# Minibinder mutations against a DUF234 domain-containing protein

The target was a DUF234 domain-containing protein from unclassified Methanosarcinales.

Target sequence: MSNRFDRIGKWWHRDKEIDLVALNEKSREILFIECKWKDMSPGAAKRELGKLEEKSEHVLYDSNKKDFGLIAKSIDKKEDLRQAGYLVMDLSDFRSKIG

Starting binder sequence: SLEEEYAREARELADIAVELADKLPPEYVKDLFFLMFAFIVPGDAEALERLLRAIKEGRRRVEGRPEIYRRFFDTLIRMAEVLIRLVRKRAASQ

All structures and binding outcomes below were predicted by computation, not measured.

## The central helices and the interface edge

Round 1 introduced A21Y into the starting binder, the first template, and the predicted effect was strongly negative. The alanine in helix 1 had rested against target W37, whereas the mutant could not be placed reliably. A tyrosine ring may be too bulky there.

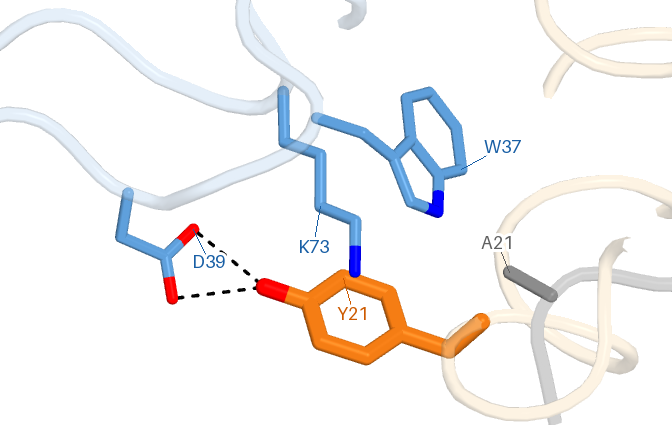
A21Y beside target W37, D39 and K73, with the old side chain gray, the new one orange and target residues blue. Throughout, dashed lines are the polar contacts of just the one model drawn; a bond that most other predictions lack is treated as absent in the text.

In round 2, K30D left the ranking essentially unchanged. The helix 2 lysine had formed a salt bridge with target D19 but lay near the like-charged target K36. Aspartate instead hydrogen-bonded to the backbone of target W37, perhaps an even trade. The template was retained.

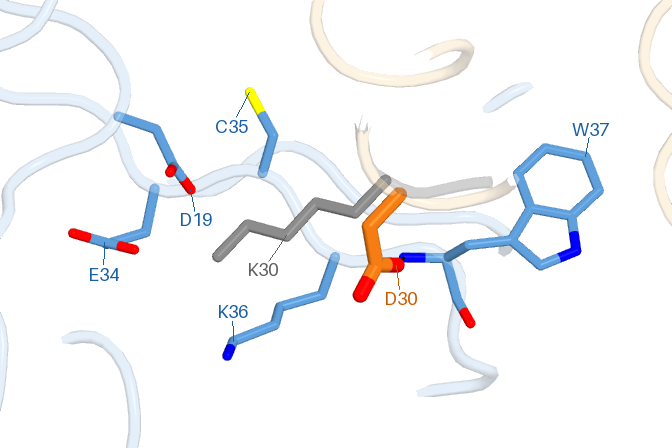
K30D with target D19, K36 and W37.

V87W, in round 3, ranked lower and was dropped. The larger helix 4 side chain kept valine's contact with target R4 and also reached target G99. These contacts did not explain the decline.

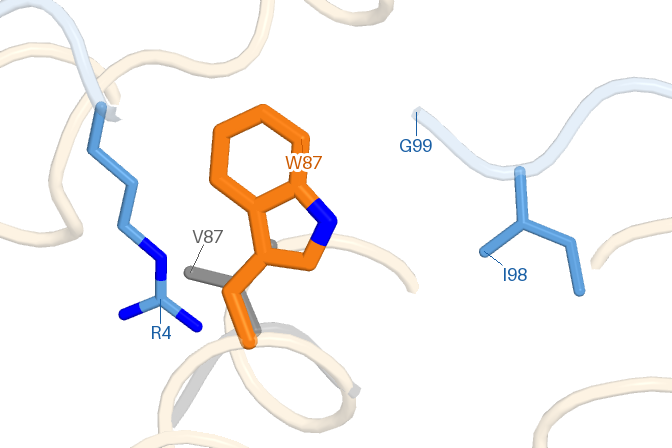
V87W with target R4, I98 and G99.

Round 4 tested F37M, which was expected to be a much weaker binder. The helix 2 phenylalanine had touched target I71 and F94. Methionine kept I71 and met target L20 and I33, but lost F94 as the binder moved. This hydrophobic surface may suit a rigid, nonpolar ring better than a flexible chain.

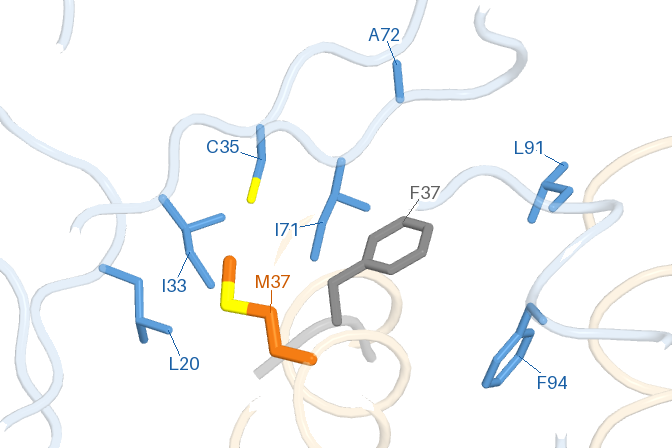
F37M with target L20, I33, I71 and F94.

With E12R/A14L in round 5, the binder became less likely to bind, by the model. Position 12 in helix 1 had no consistent target contact in either form. Leucine 14 added target F94 to alanine's contact with target R95, while binder A10, L13 and M79 all lost F94. Leucine may have displaced them, although neither mutation was tested alone.

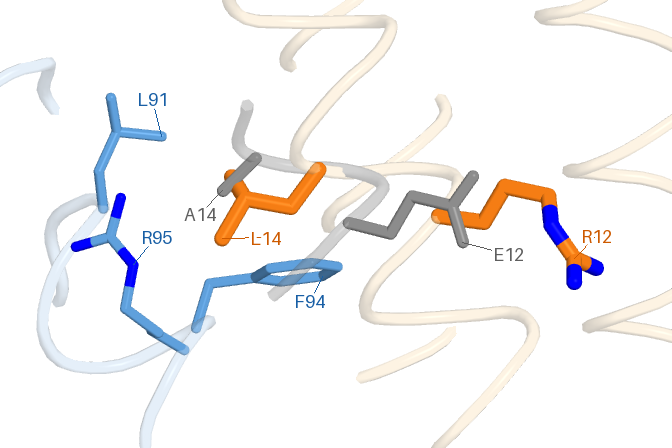
E12R/A14L with target L91, F94 and R95.

## Helix 2 and the following loop

In round 6, F33L/D44E had a positive predicted effect and became the template. Binder F33 had contacted only target W37, whereas leucine also reached target C35 and K36, suggesting a closer fit. In the loop, E44 preserved aspartate's backbone hydrogen bond with target F5 and added contact with target R4, though it lay near the like-charged target D6. Binder K30 and D31 gained salt bridges with target E34 and K10, respectively. The benefit could not be assigned to either mutation alone.

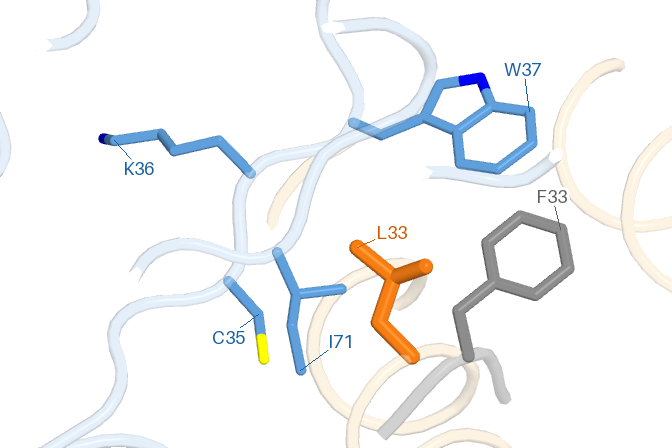
F33L with target C35, K36, W37 and I71.

P42T ranked higher in round 7 and was carried forward. Proline, at the end of helix 2, had touched target R4 and F5 and shared a backbone hydrogen bond with F5. Threonine only grazed target M1, S2 and I8. The binder repositioned: its A7 and A10 met target I98 and its R11 hydrogen-bonded to the backbone of target G99, while A10 and L13 left target F94. The gain may have come from this rearrangement rather than from threonine's own contacts.

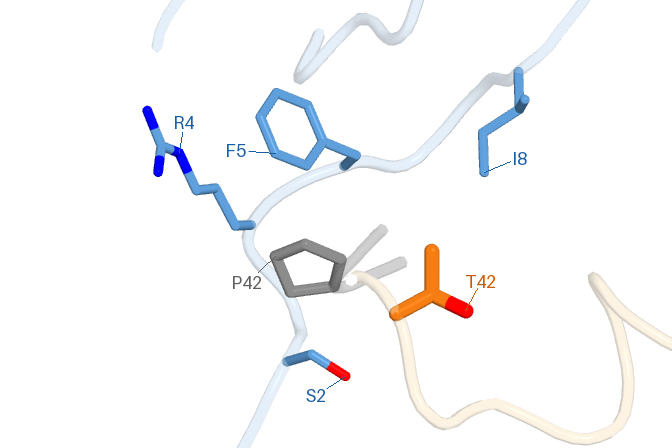
P42T with target S2, R4, F5 and I8.

Round 8 introduced E44I, and the model found binding far less likely. Glutamate had by now only brushed target S2 and N3, and isoleucine was similarly marginal beside target F5 and D6. Binder A7 and A10 lost target I98, and binder D22 lost its hydrogen bond to target W37. The loop may prefer an acidic residue, but its faint contacts did not explain so large a drop.

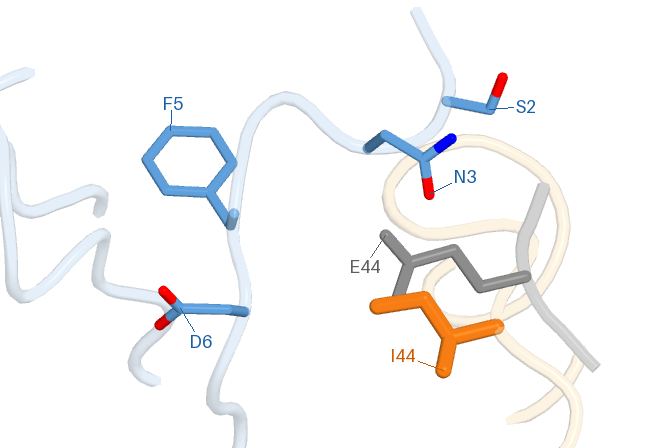
E44I with target S2, N3, F5 and D6.

L33V, in round 9, had a neutral predicted effect, so leucine stayed. Valine retained target C35 and I71 but gave up target K36, W37 and A72. A shorter branched side chain apparently filled the site adequately.

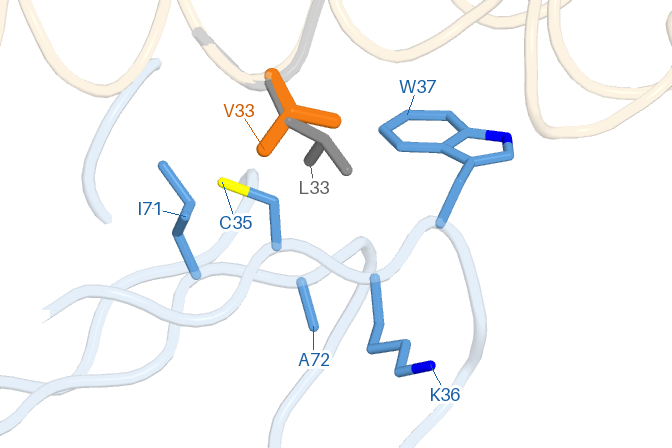
L33V with target C35, K36, W37, I71 and A72.

## Around target W37 and the binder loop

In round 10, V18I/K30V ranked level with the template and was not adopted. Isoleucine in helix 1 touched target W37 and L91, just as valine had. Binder V30 lost lysine's salt bridge with target D19 and had no consistent partner. Together with K30D, this suggested that the bridge was dispensable.

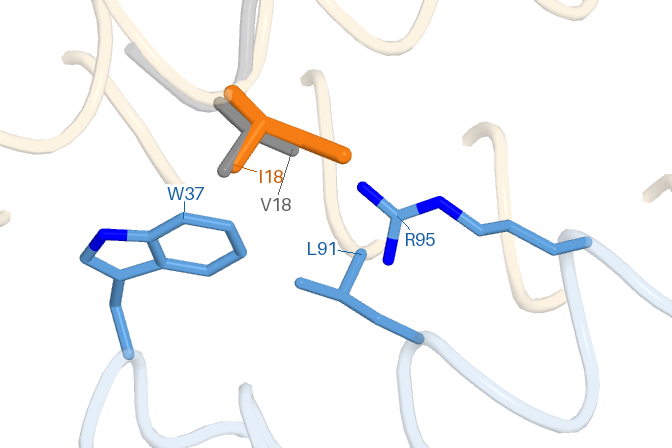
V18I with target W37, L91 and R95.

The predicted effect of E44R in round 11 was negative. Arginine traded glutamate's faint contacts for contact with target D6, without forming a salt bridge. The binder shifted, so that its A10 moved from target I98 to F94 and its R11 from target G99 to R95. Like isoleucine, arginine removed a negative charge, which may have mattered beside the target's R4-containing N-terminus.

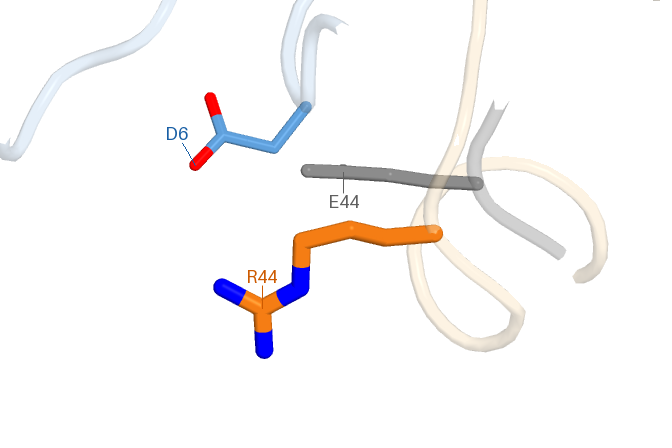
E44R with target D6, the old binder overlaid on the new pose.

Round 12 tested V29P, which was about as likely to bind as the template, by the model, and was set aside. Both residues lay against target W37, and proline is often tolerated near the start of a helix. Binder A10 and R11 switched partners as in round 11, so that switch alone probably did not account for the E44R result.

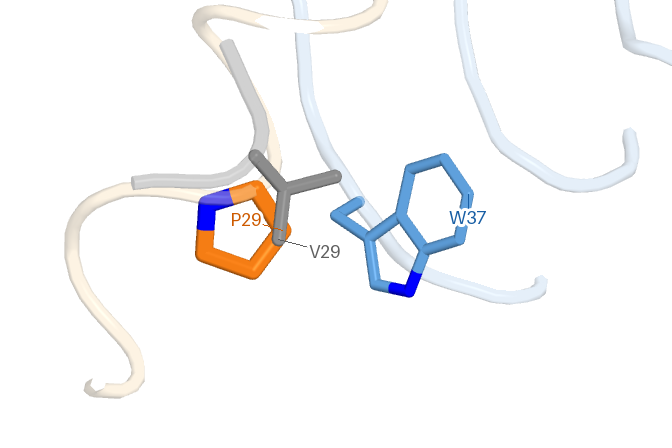
V29P with target W37.

D22Q/T42I was expected to be a weaker binder in round 13. Binder D22 in helix 1 had hydrogen-bonded to target W37 and formed a salt bridge with target K73, and neutral glutamine kept neither. Isoleucine 42 made firmer contact with target I8 than threonine had, and the binder again moved. The lost polar pairings were a plausible cause, but the two mutations were not separated.

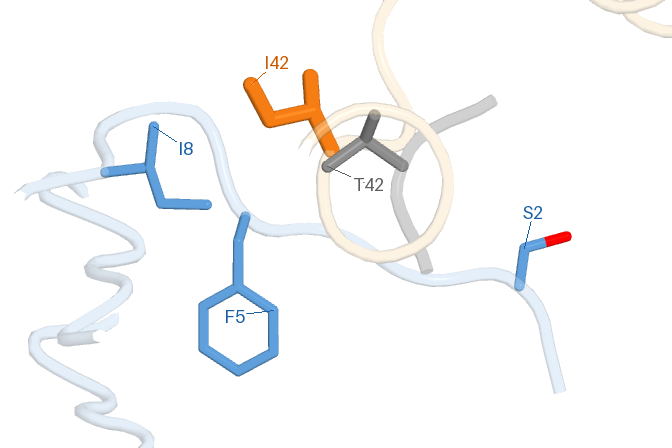
T42I with target S2, F5 and I8.

## The hydrophobic face of the target

In round 14, F37Y ranked far lower. The template's phenylalanine had sat among target I8, L20, A22, L31, I33 and M89. In a shifted complex, tyrosine lay against target I71, M89 and F94 and hydrogen-bonded to the backbone of target D90. Its hydroxyl was probably unsuited to the nonpolar pocket, which, given F37M, appeared to favor an unsubstituted ring.

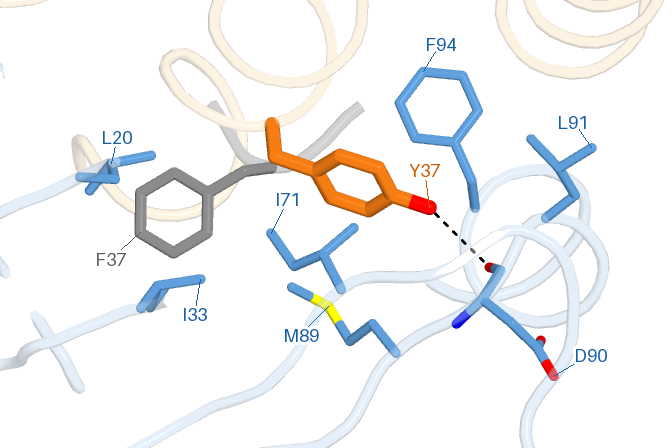
F37Y with target L20, I33, I71, M89, D90 and F94.

I40V, in round 15, was more likely to bind, by the model, and became the template. The smaller helix 2 residue kept target M89 and F94 and exchanged target D93 for K97, while binder F37 and V41 lost target M89. Removing one methyl group may have eased crowding, though the contacts gave no clear explanation.

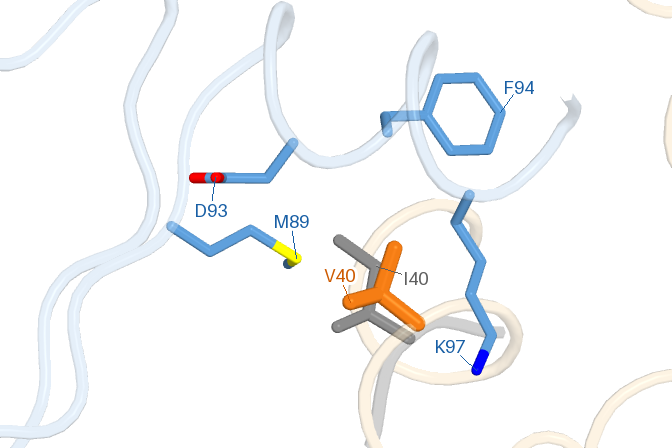
I40V with target M89, D93, F94 and K97.

Round 16 introduced A14Y, with no appreciable predicted effect, and alanine was kept. Where alanine had only grazed target F94, tyrosine touched target L91, F94, R95 and I98 and hydrogen-bonded to the L91 backbone. However, binder D15 lost its salt bridge with target R95, and binder R11 approached that same positive charge, possibly cancelling any gain. Bulk at position 14 was therefore not harmful in itself.

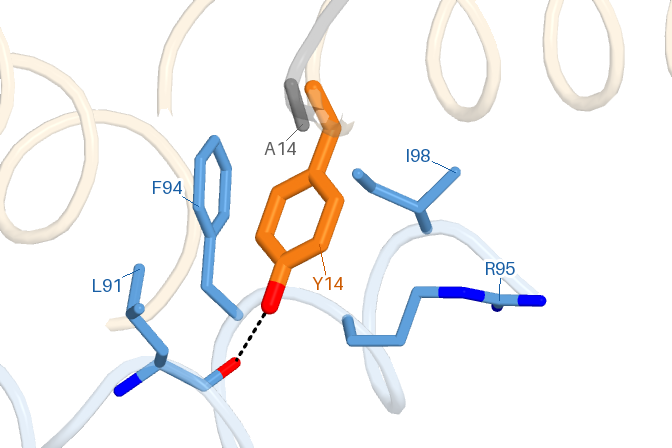
A14Y with target L91, F94, R95 and I98.

In round 17, L33A was expected to bind much more weakly. Of leucine's partners, alanine kept only target C35 and I71, and binder V18 lost target W37 and L91. Valine had kept the same two partners without penalty, so the difference probably lay in volume, with a methyl group leaving the site underfilled.

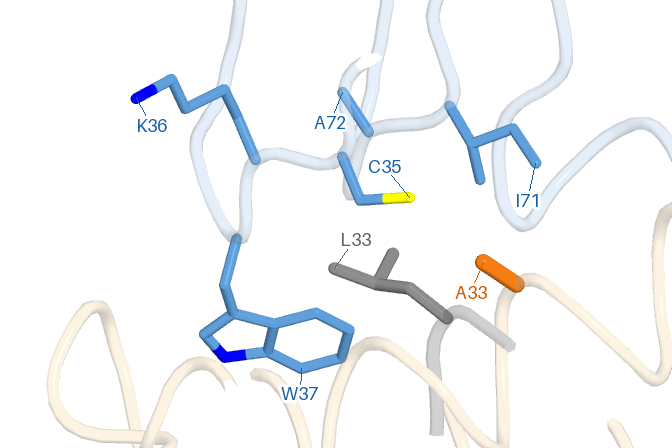
L33A with target C35, K36, W37, I71 and A72.

## The final design and the target's preferences

The best design was the round 15 template, F33L/I40V/P42T/D44E. It ranked far above the starting binder, and its interface was predicted with confidence.

Final binder sequence: SLEEEYAREARELADIAVELADKLPPEYVKDLLFLMFAFVVTGEAEALERLLRAIKEGRRRVEGRPEIYRRFFDTLIRMAEVLIRLVRKRAASQ

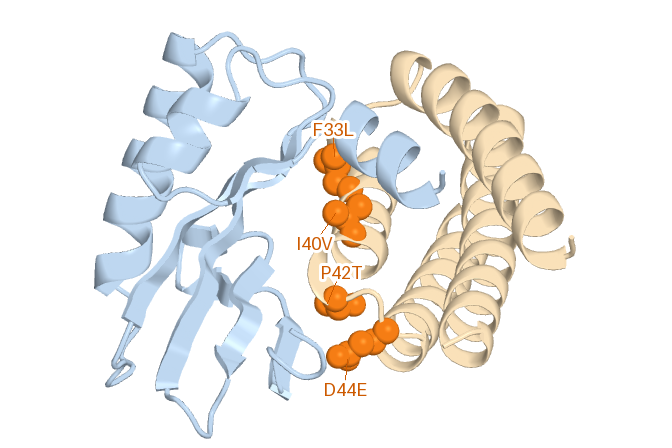
The final complex, with the target pale blue, the binder pale orange and side chains that differ from the start as orange spheres.

The predictions favored a hydrophobic helix 2 as the core of the interface. Binder position 37 was best as phenylalanine, set among target I8, L20, L31, I33 and I71. Position 33 suited leucine or valine against target C35 and I71, and position 40 favored valine over isoleucine beside target M89 and F94. Binder M36, F39, M79 and L83 also covered target F94, but were not varied.

Around this core, the predictions favored a small residue at binder position 21 against target W37, threonine over proline at 42, and an acidic residue at 44. They tentatively supported keeping binder D22 paired with target W37 and K73. Positions 18, 29 and 30 tolerated the substitutions tried, as did position 14 with tyrosine.

The predictions argued most strongly against tyrosine at binder position 21, methionine or tyrosine at 37, alanine at 33 and isoleucine at 44. They also disfavored arginine at 44, tryptophan at 87, and the pairs E12R/A14L and D22Q/T42I. Side chains that fitted the hydrophobic face appeared to matter more than those that simply reached more of it.